Reading a nanobody interface one mutant at a time

The target is a DUF2190 family protein from Desulfovibrionaceae, possibly one domain of it: MAQNHICKGKVLDWTNGTGSDVLSGQAVVVGSIFAVALGDIADGESGVLSISEVYALPKAAEALTQGAKVYWDVDGDPKNGVVGSGALTATALNNVYTGVVMNAAVADAETVNVKINA
The starting binder is a nanobody of 118 residues: QVQLQESGGGLVQAGGSLRLSCAASGTDLSIAPAGWYRQAPGKERELVAGISPSDRTNYADSVKSRFTISRDNAKNTVYLQMNSLKPEDTAVYYCAAVLSLYTPGFYWGQGTQVTVSS

The structures and binding outcomes below all come from a structure prediction model; none has been measured in an assay. Numbering is sequential along each chain, not an antibody scheme.

The site on the target combines strand residues Q26 to V29 and W72 with loop residues T18 to L23, V74, D75, D77 and N80 to S85. It offers greasy patches, exposed backbone and several acidic side chains. The starting binder meets it with CDR3, CDR2, a little of CDR1 and some framework. In CDR2, binder R56 forms a salt bridge with target D77, and binder N58 hydrogen-bonds through its side chain to the backbone of G81 and V83. In the framework, binder Y37 does the same to V82.

Each mutant is built on the running best and replaces it only if predicted to bind better.

1. Q: Assess whether D28T/T103V/P104A damages predicted binding to the target. Binder D28, in CDR1, has no steady contact. In CDR3, T103 touches target Q26, A27 and V28, while P104 sits against A27, F34, P58 and W72.
A: It doesn't; binding is predicted to improve, and all three mutations are carried forward. V103 now meets T18, V22 and Q26. A104 keeps A27 and W72 and gains a backbone-to-backbone hydrogen bond with A27. Alanine, unlike proline, has a backbone N–H, which may help here, though the three mutations are not separated.

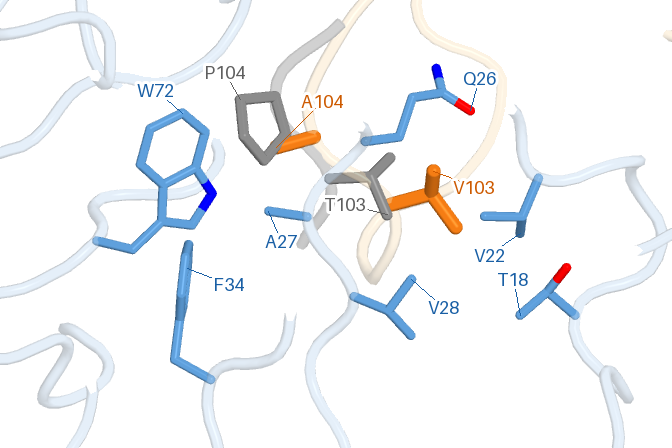
P104A and T103V near target residues T18, V22, Q26, A27, V28, F34 and W72, with old side chains gray, new ones orange and the target blue. Only one of the repeated predictions is pictured each time, with dashes for its possible hydrogen bonds; the text follows the consensus of the predictions, so the two can differ.

2. Q: Kindly let me know what you would expect S52K/R56Y/L99I to do to the strength of binding, if anything. In CDR2, binder S52 rests on target V83, and R56 touches V83 and pairs with D77. In CDR3, L99 touches S20.
A: Probably weaken it, and by a lot, the model predicts; the running best stays. The mutant has no reliable predicted placement, so its new contacts can't be read. Tyrosine cannot replace arginine's charge opposite D77, a plausible part of the loss.

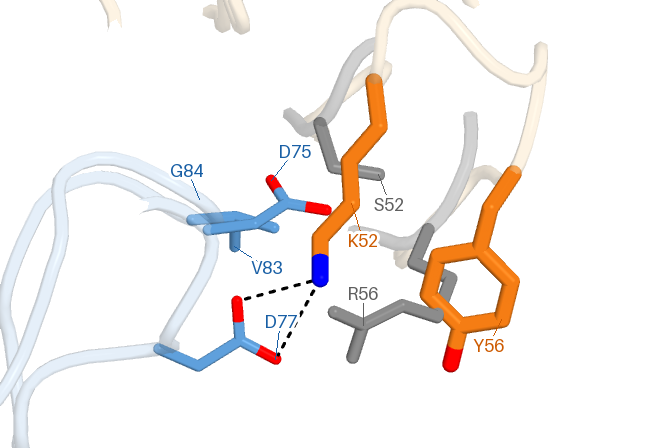
S52K and R56Y near target residues D75, D77, V83 and G84.

3. Q: Imagine a version of this binder that differs from the running best only by R56F/S100T/V103L. How would its affinity for the target compare? Binder R56 holds target D77 and V83; in CDR3, S100 grazes T18, and V103 touches T18, V22 and Q26.
A: Lower predicted affinity than the reference, so the mutations are dropped. F56 only grazes V83, T100 has no steady contact, and L103 shifts to V22 and V28. Phenylalanine is uncharged, so the lost salt bridge with D77 is a likely contributor.

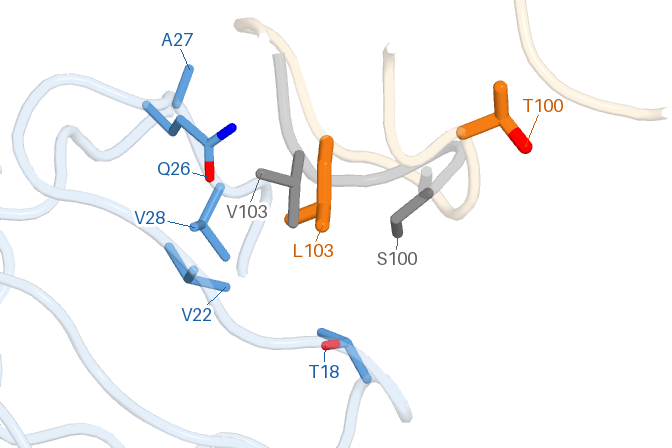
V103L and S100T near target residues T18, V22, Q26, A27 and V28.

4. Q: Suppose G50N/L99V/S100D were introduced into the binder. What would happen to its binding? Binder G50, in CDR2, lies close to target V82 and V83. In CDR3, L99 touches S20 and S100 grazes T18.
A: It would probably weaken severely, by this prediction, and the running best is unchanged. No trustworthy pose emerges to show what the new residues do. Glycine has no side chain, so asparagine may crowd the spot beside V82 and V83.

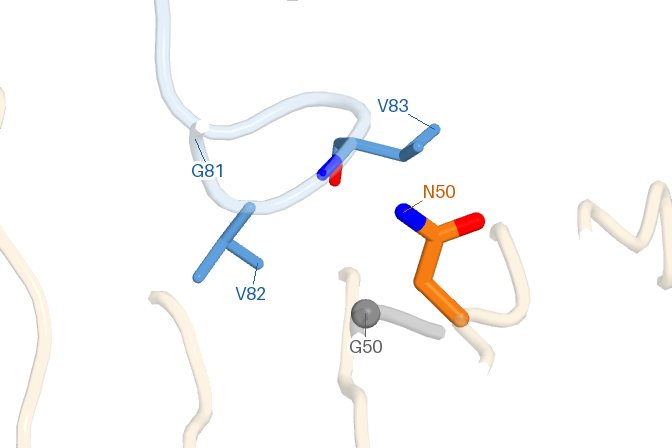
G50N near target residues G81, V82 and V83.

5. Q: Is it true, as my colleague thinks, that the P33G/T57V/Y102N variant of the binder binds the target more poorly than the running best? I would value your opinion. Binder P33, in CDR1, touches target G84 and S85; T57, in CDR2, grazes V83; Y102, in CDR3, pairs backbone to backbone with V29.
A: Yes, your colleague is right: binding is predicted to be far weaker, and the mutations are dropped. G33 loses its contacts, while V57 still grazes V83 and N102 keeps its backbone bond. Elsewhere, the side-chain hydrogen bonds from Y37 to V82 and from N58 to V83 disappear. Glycine has no side chain to cover S85, which may matter.

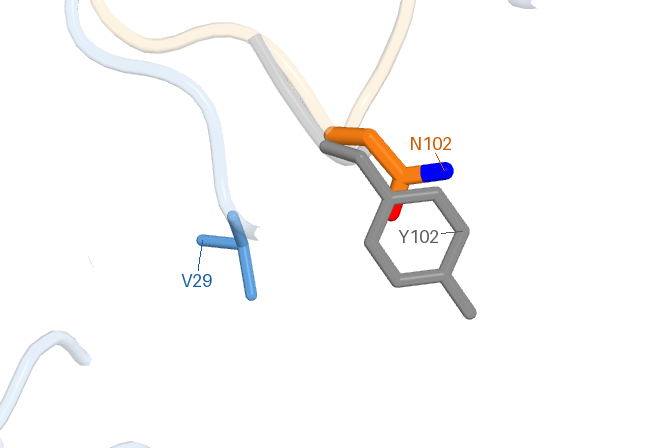
Y102N near target residue V29.

6. Q: What's the effect of G35A/S52T/Y102K on binding to the target? Binder G35, in CDR1, brushes target V82; S52 rests on V83; Y102 pairs with V29 through its backbone.
A: Negative, and strongly so in the prediction; the running best remains. The model cannot place this mutant with confidence, and the old contacts don't single out a cause.

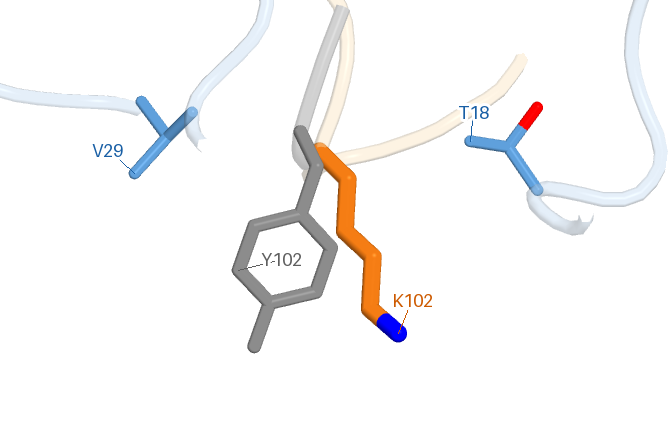
Y102K near target residues T18 and V29.

7. Q: Assess whether L29A/P33A damages predicted binding to the target. Both residues are in the binder's CDR1: L29 has no steady contact, and P33 touches target G84 and S85.
A: It doesn't; binding is predicted to improve, and both mutations are carried forward. A33 keeps S85 but loses G84, and A29 grazes S20. Nearby, Q1 reaches D21, V2 hydrogen-bonds to D21 through its backbone, and T27 bonds to S20. The Y37 bond to V82 is lost. Smaller side chains may let this edge of the binder settle closer.

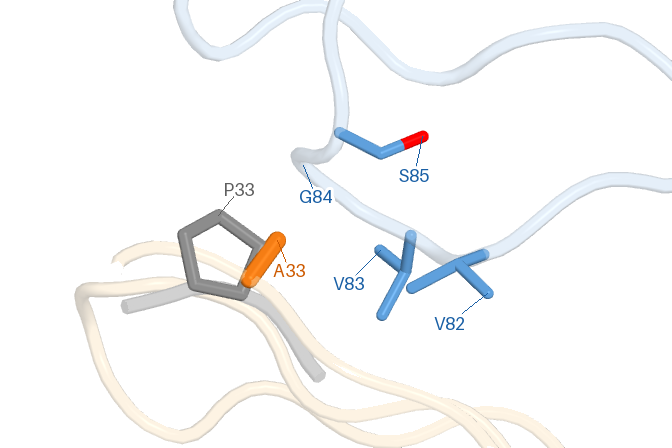
P33A near target residues V82, V83, G84 and S85.

8. Q: Kindly let me know what you would expect S52N/G105D to do to the strength of binding, if anything. Binder S52 sits against target V83, and G105, in CDR3, hydrogen-bonds to Q26 through its backbone.
A: Probably weaken it, with a large predicted loss; neither mutation is kept. The mutant's position on the target is too uncertain to interpret. Aspartate brings size and charge where glycine had neither, which may disturb the contact with Q26.

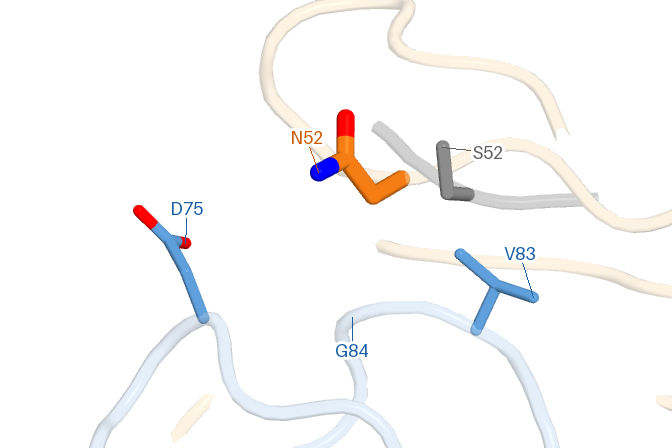
S52N near target residues D75, V83 and G84.

9. Q: Imagine a version of this binder that differs from the running best only by G50L/I51R/R56K. How would its affinity for the target compare? In CDR2, binder G50 and I51 brush target V82 and V83, while R56 contacts V83 and pairs with D77.
A: Far lower affinity than the reference, according to the model, so the running best holds. Again there is no dependable pose. Lysine keeps the positive charge at 56, so charge loss is not the explanation; leucine's bulk at 50 is one candidate.

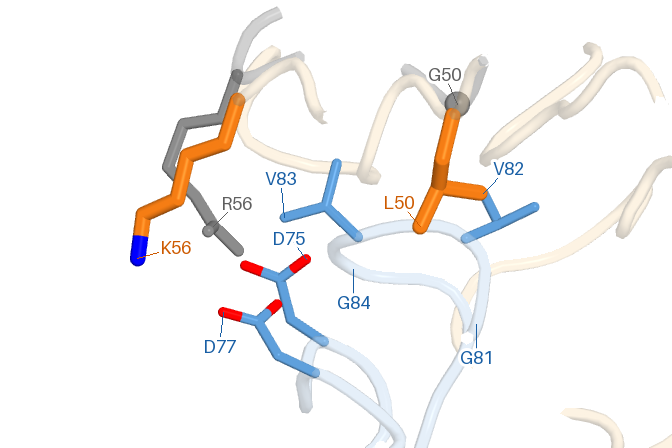
G50L and R56K laid onto the earlier design's pose, near target residues D75, D77, G81, V82, V83 and G84.

10. Q: Suppose V98P/Y102F/G105M were introduced into the binder. What would happen to its binding? All three are in CDR3: binder V98 touches target S85, Y102 brushes A27, V28 and V29, and G105 hydrogen-bonds to Q26 through its backbone.
A: It would probably weaken greatly, the model predicts, and the mutations are discarded. The predicted complex is too unsure to show new contacts. Proline restricts the backbone, so P98 may disturb the loop, but its partners could also be responsible.

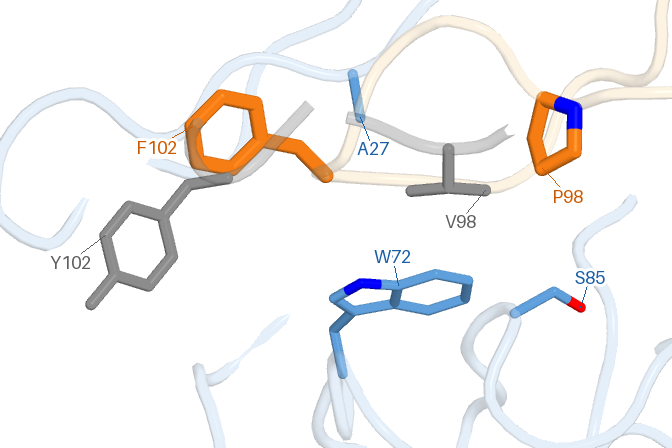
Y102F and V98P near target residues A27, W72 and S85.

11. Q: Is it true, as my colleague thinks, that the A32H/S100H/L101R variant of the binder binds the target more poorly than the running best? I would value your opinion. Binder A32, in CDR1, and S100, in CDR3, have no steady contact; L101, in CDR3, touches target T18.
A: No, it is predicted to bind more strongly, and all three mutations are carried forward. R101 contacts V74 and forms a salt bridge with D75, H100 takes up T18, and H32 grazes V74. Q1 loses D21 and V98 loses S85. Arginine's positive charge suits D75, a likely share of the gain.

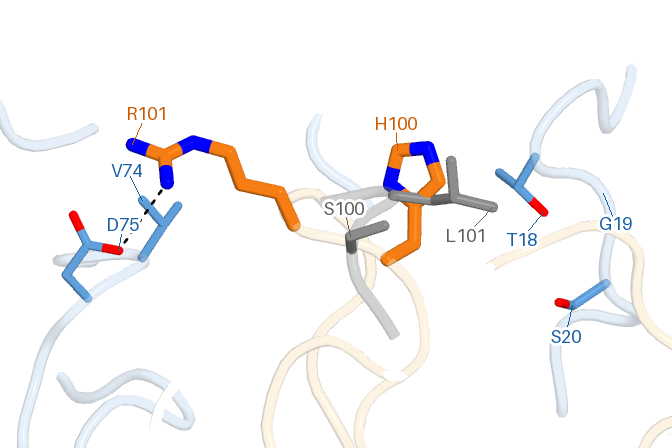
L101R and S100H near target residues T18, G19, S20, V74 and D75.

12. Q: What's the effect of G50S/P53S/G105N on binding to the target? Binder G50 grazes target V82 and V83; P53, in CDR2, touches G84; G105 grazes Q26.
A: Negative, with a large predicted drop; the running best stands. S50 does contact V82 and hydrogen-bonds to the backbone of V83, and N105 rests on Q26. But N58 loses its side-chain bonds to G81 and V83. The serine at 50 may be displacing N58, a poor exchange.

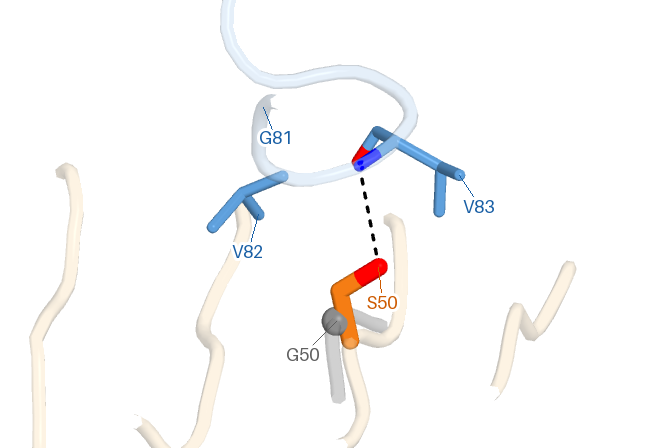
G50S near target residues G81, V82 and V83.

13. Q: Assess whether P53K/V98S/H100S damages predicted binding to the target. Binder P53 touches target G84, V98 grazes S85, and H100 sits against T18.
A: It doesn't; binding is predicted to be stable, and with no gain the running best is kept. All three new residues lack steady contacts, and Y102 loses V29 and V74. In return, H32 hydrogen-bonds to D75 and the backbone of V74, and Q1 reaches D21. These changes may offset one another.

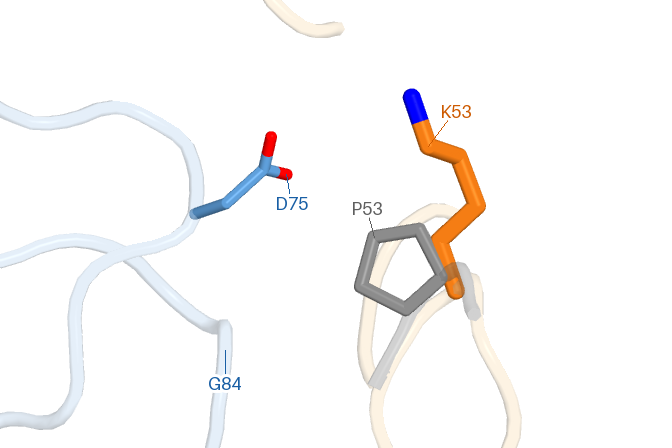
P53K near target residues D75 and G84.

14. Q: Kindly let me know what you would expect T27D/G50S/R56I to do to the strength of binding, if anything. Binder T27, in CDR1, hydrogen-bonds to target S20 and the backbone of G19. G50 grazes V82 and V83, and R56 touches V83 and pairs with D77.
A: Probably weaken it, and heavily, on this prediction; the mutations are dropped. D27 loses its contacts, V2 and T28 lose backbone bonds nearby, and I56 only grazes V83. S50 again bonds to V83. Removing a positive charge and adding a negative one is a poor match for an acidic site.

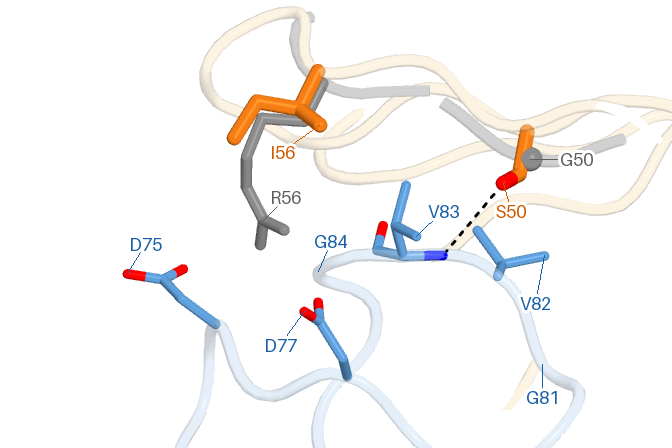
G50S and R56I near target residues D75, D77, G81, V82, V83 and G84.

15. Q: Imagine a version of this binder that differs from the running best only by P53D/V98Q/L99M. How would its affinity for the target compare? Binder P53 touches target G84, V98 grazes S85, and L99 grazes S20.
A: Higher predicted affinity than the reference, so all three mutations are carried forward. Q98 rests more firmly on S85, M99 still grazes S20, and R56 adds a hydrogen bond to the backbone of D75. D53 lies near D75, a like-charge pairing that doesn't explain the gain; Q98's longer, polar side chain might contribute.

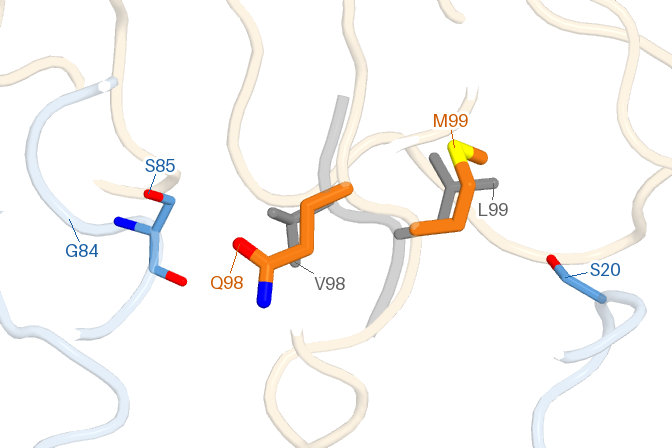
V98Q and L99M near target residues S20, G84 and S85.

16. Q: Suppose Y102F/A104G/Y107A were introduced into the binder. What would happen to its binding? In CDR3, binder Y102 contacts target V29 and V74 and pairs with V29's backbone. A104 pairs with A27's backbone and touches W72. Y107 contacts D21 and L23 and hydrogen-bonds to D21's backbone.
A: It would probably weaken sharply, the model predicts, leaving the running best in place. F102 moves to V28, G104 bonds to Q26 through its backbone, and A107 touches nothing steadily. Q1 and V2 also lose D21. Alanine is probably too small to do tyrosine's work at 107.

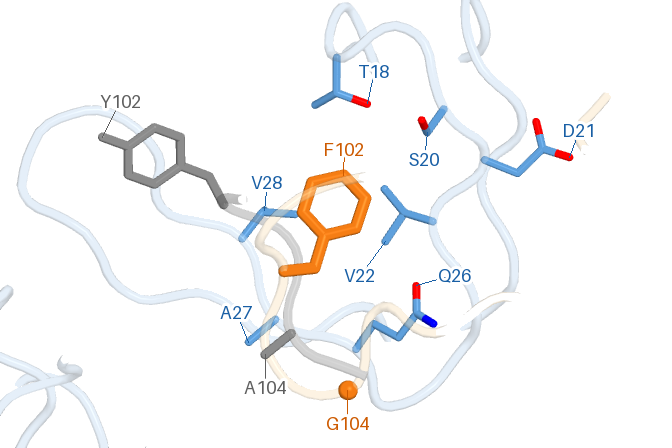
Y102F and A104G near target residues T18, S20, D21, V22, Q26, A27 and V28.

17. Q: Is it true, as my colleague thinks, that the H32Y/G105H/Y107M variant of the binder binds the target more poorly than the running best? I would value your opinion. Binder H32 grazes target G84, G105 grazes Q26, and Y107 holds D21 and L23.
A: Yes, your colleague is right; the predicted loss is large, and the mutations are dropped. Y32 gains contact with V74 and H105 with Q26, yet M107 has no steady contact, and Q1 and V2 lose D21. Methionine lacks tyrosine's hydroxyl, so it cannot replace the side-chain bond to D21.

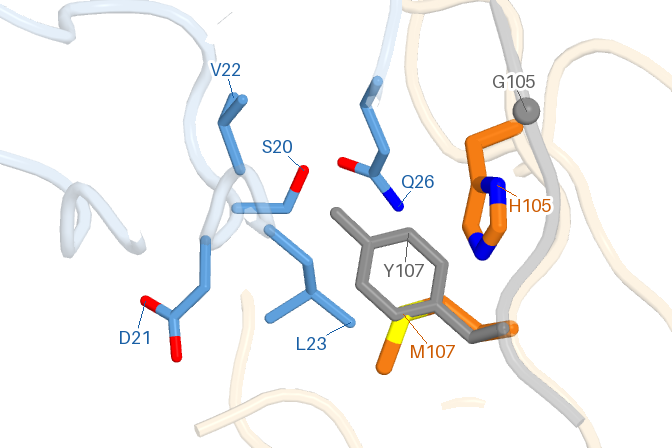
Y107M and G105H near target residues S20, D21, V22, L23 and Q26.

The overall best is the mutant carrying P53D/V98Q/L99M on top of the earlier accepted mutations, predicted to bind far better than the starting binder: QVQLQESGGGLVQAGGSLRLSCAASGTTASIHAAGWYRQAPGKERELVAGISDSDRTNYADSVKSRFTISRDNAKNTVYLQMNSLKPEDTAVYYCAAQMHRYVAGFYWGQGTQVTVSS

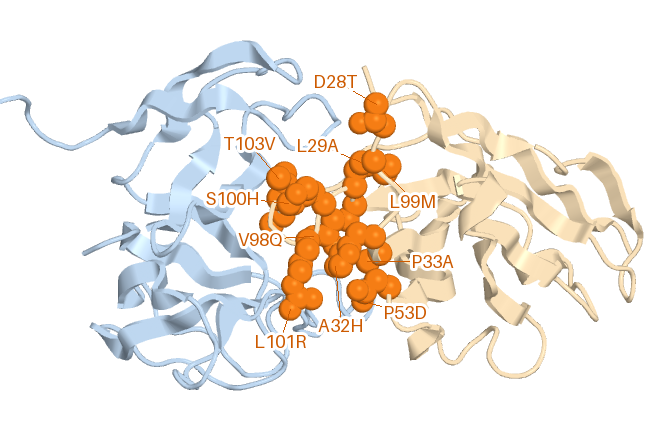
The whole final complex, with the target pale blue, the binder pale orange and the side chains that differ from the start as orange spheres.

What this target wants from a binder

The predictions favor positive charge facing the target's acidic loops. Binder R56 pairs with D77 and R101 with D75. Tyrosine, phenylalanine, isoleucine and even lysine at 56 all come with weaker predicted binding, though always alongside other mutations.

They also favor glycine at 50 and 105. Every replacement tried at either position comes with a large predicted loss, even when the new side chain makes contacts of its own. Serine at 52 and tyrosine at 102 and 107 look similarly worth keeping, with the same caveat about accompanying mutations. Y107 has the clearest role, holding D21 and L23.

Small residues suit 33 and 104. Alanine appears in improved mutants at both, while glycine at either appears in much weaker ones. Valine at 103 and threonine at 27 also fit the final interface, and N58's side-chain bonds to the backbone of G81 and V83 seem worth protecting.

Positions 53, 98 and 100 are more forgiving: their joint change to lysine, serine and serine leaves predicted binding about level. Q98 makes a sensible contact with S85, but D53 beside D75 remains a questionable feature that no mutant tests alone.

What to avoid, on these predictions, is bulk at 50 or 105, loss of the arginine at 56, and new negative charge near D21, D75 or D77 without a clear reason for it.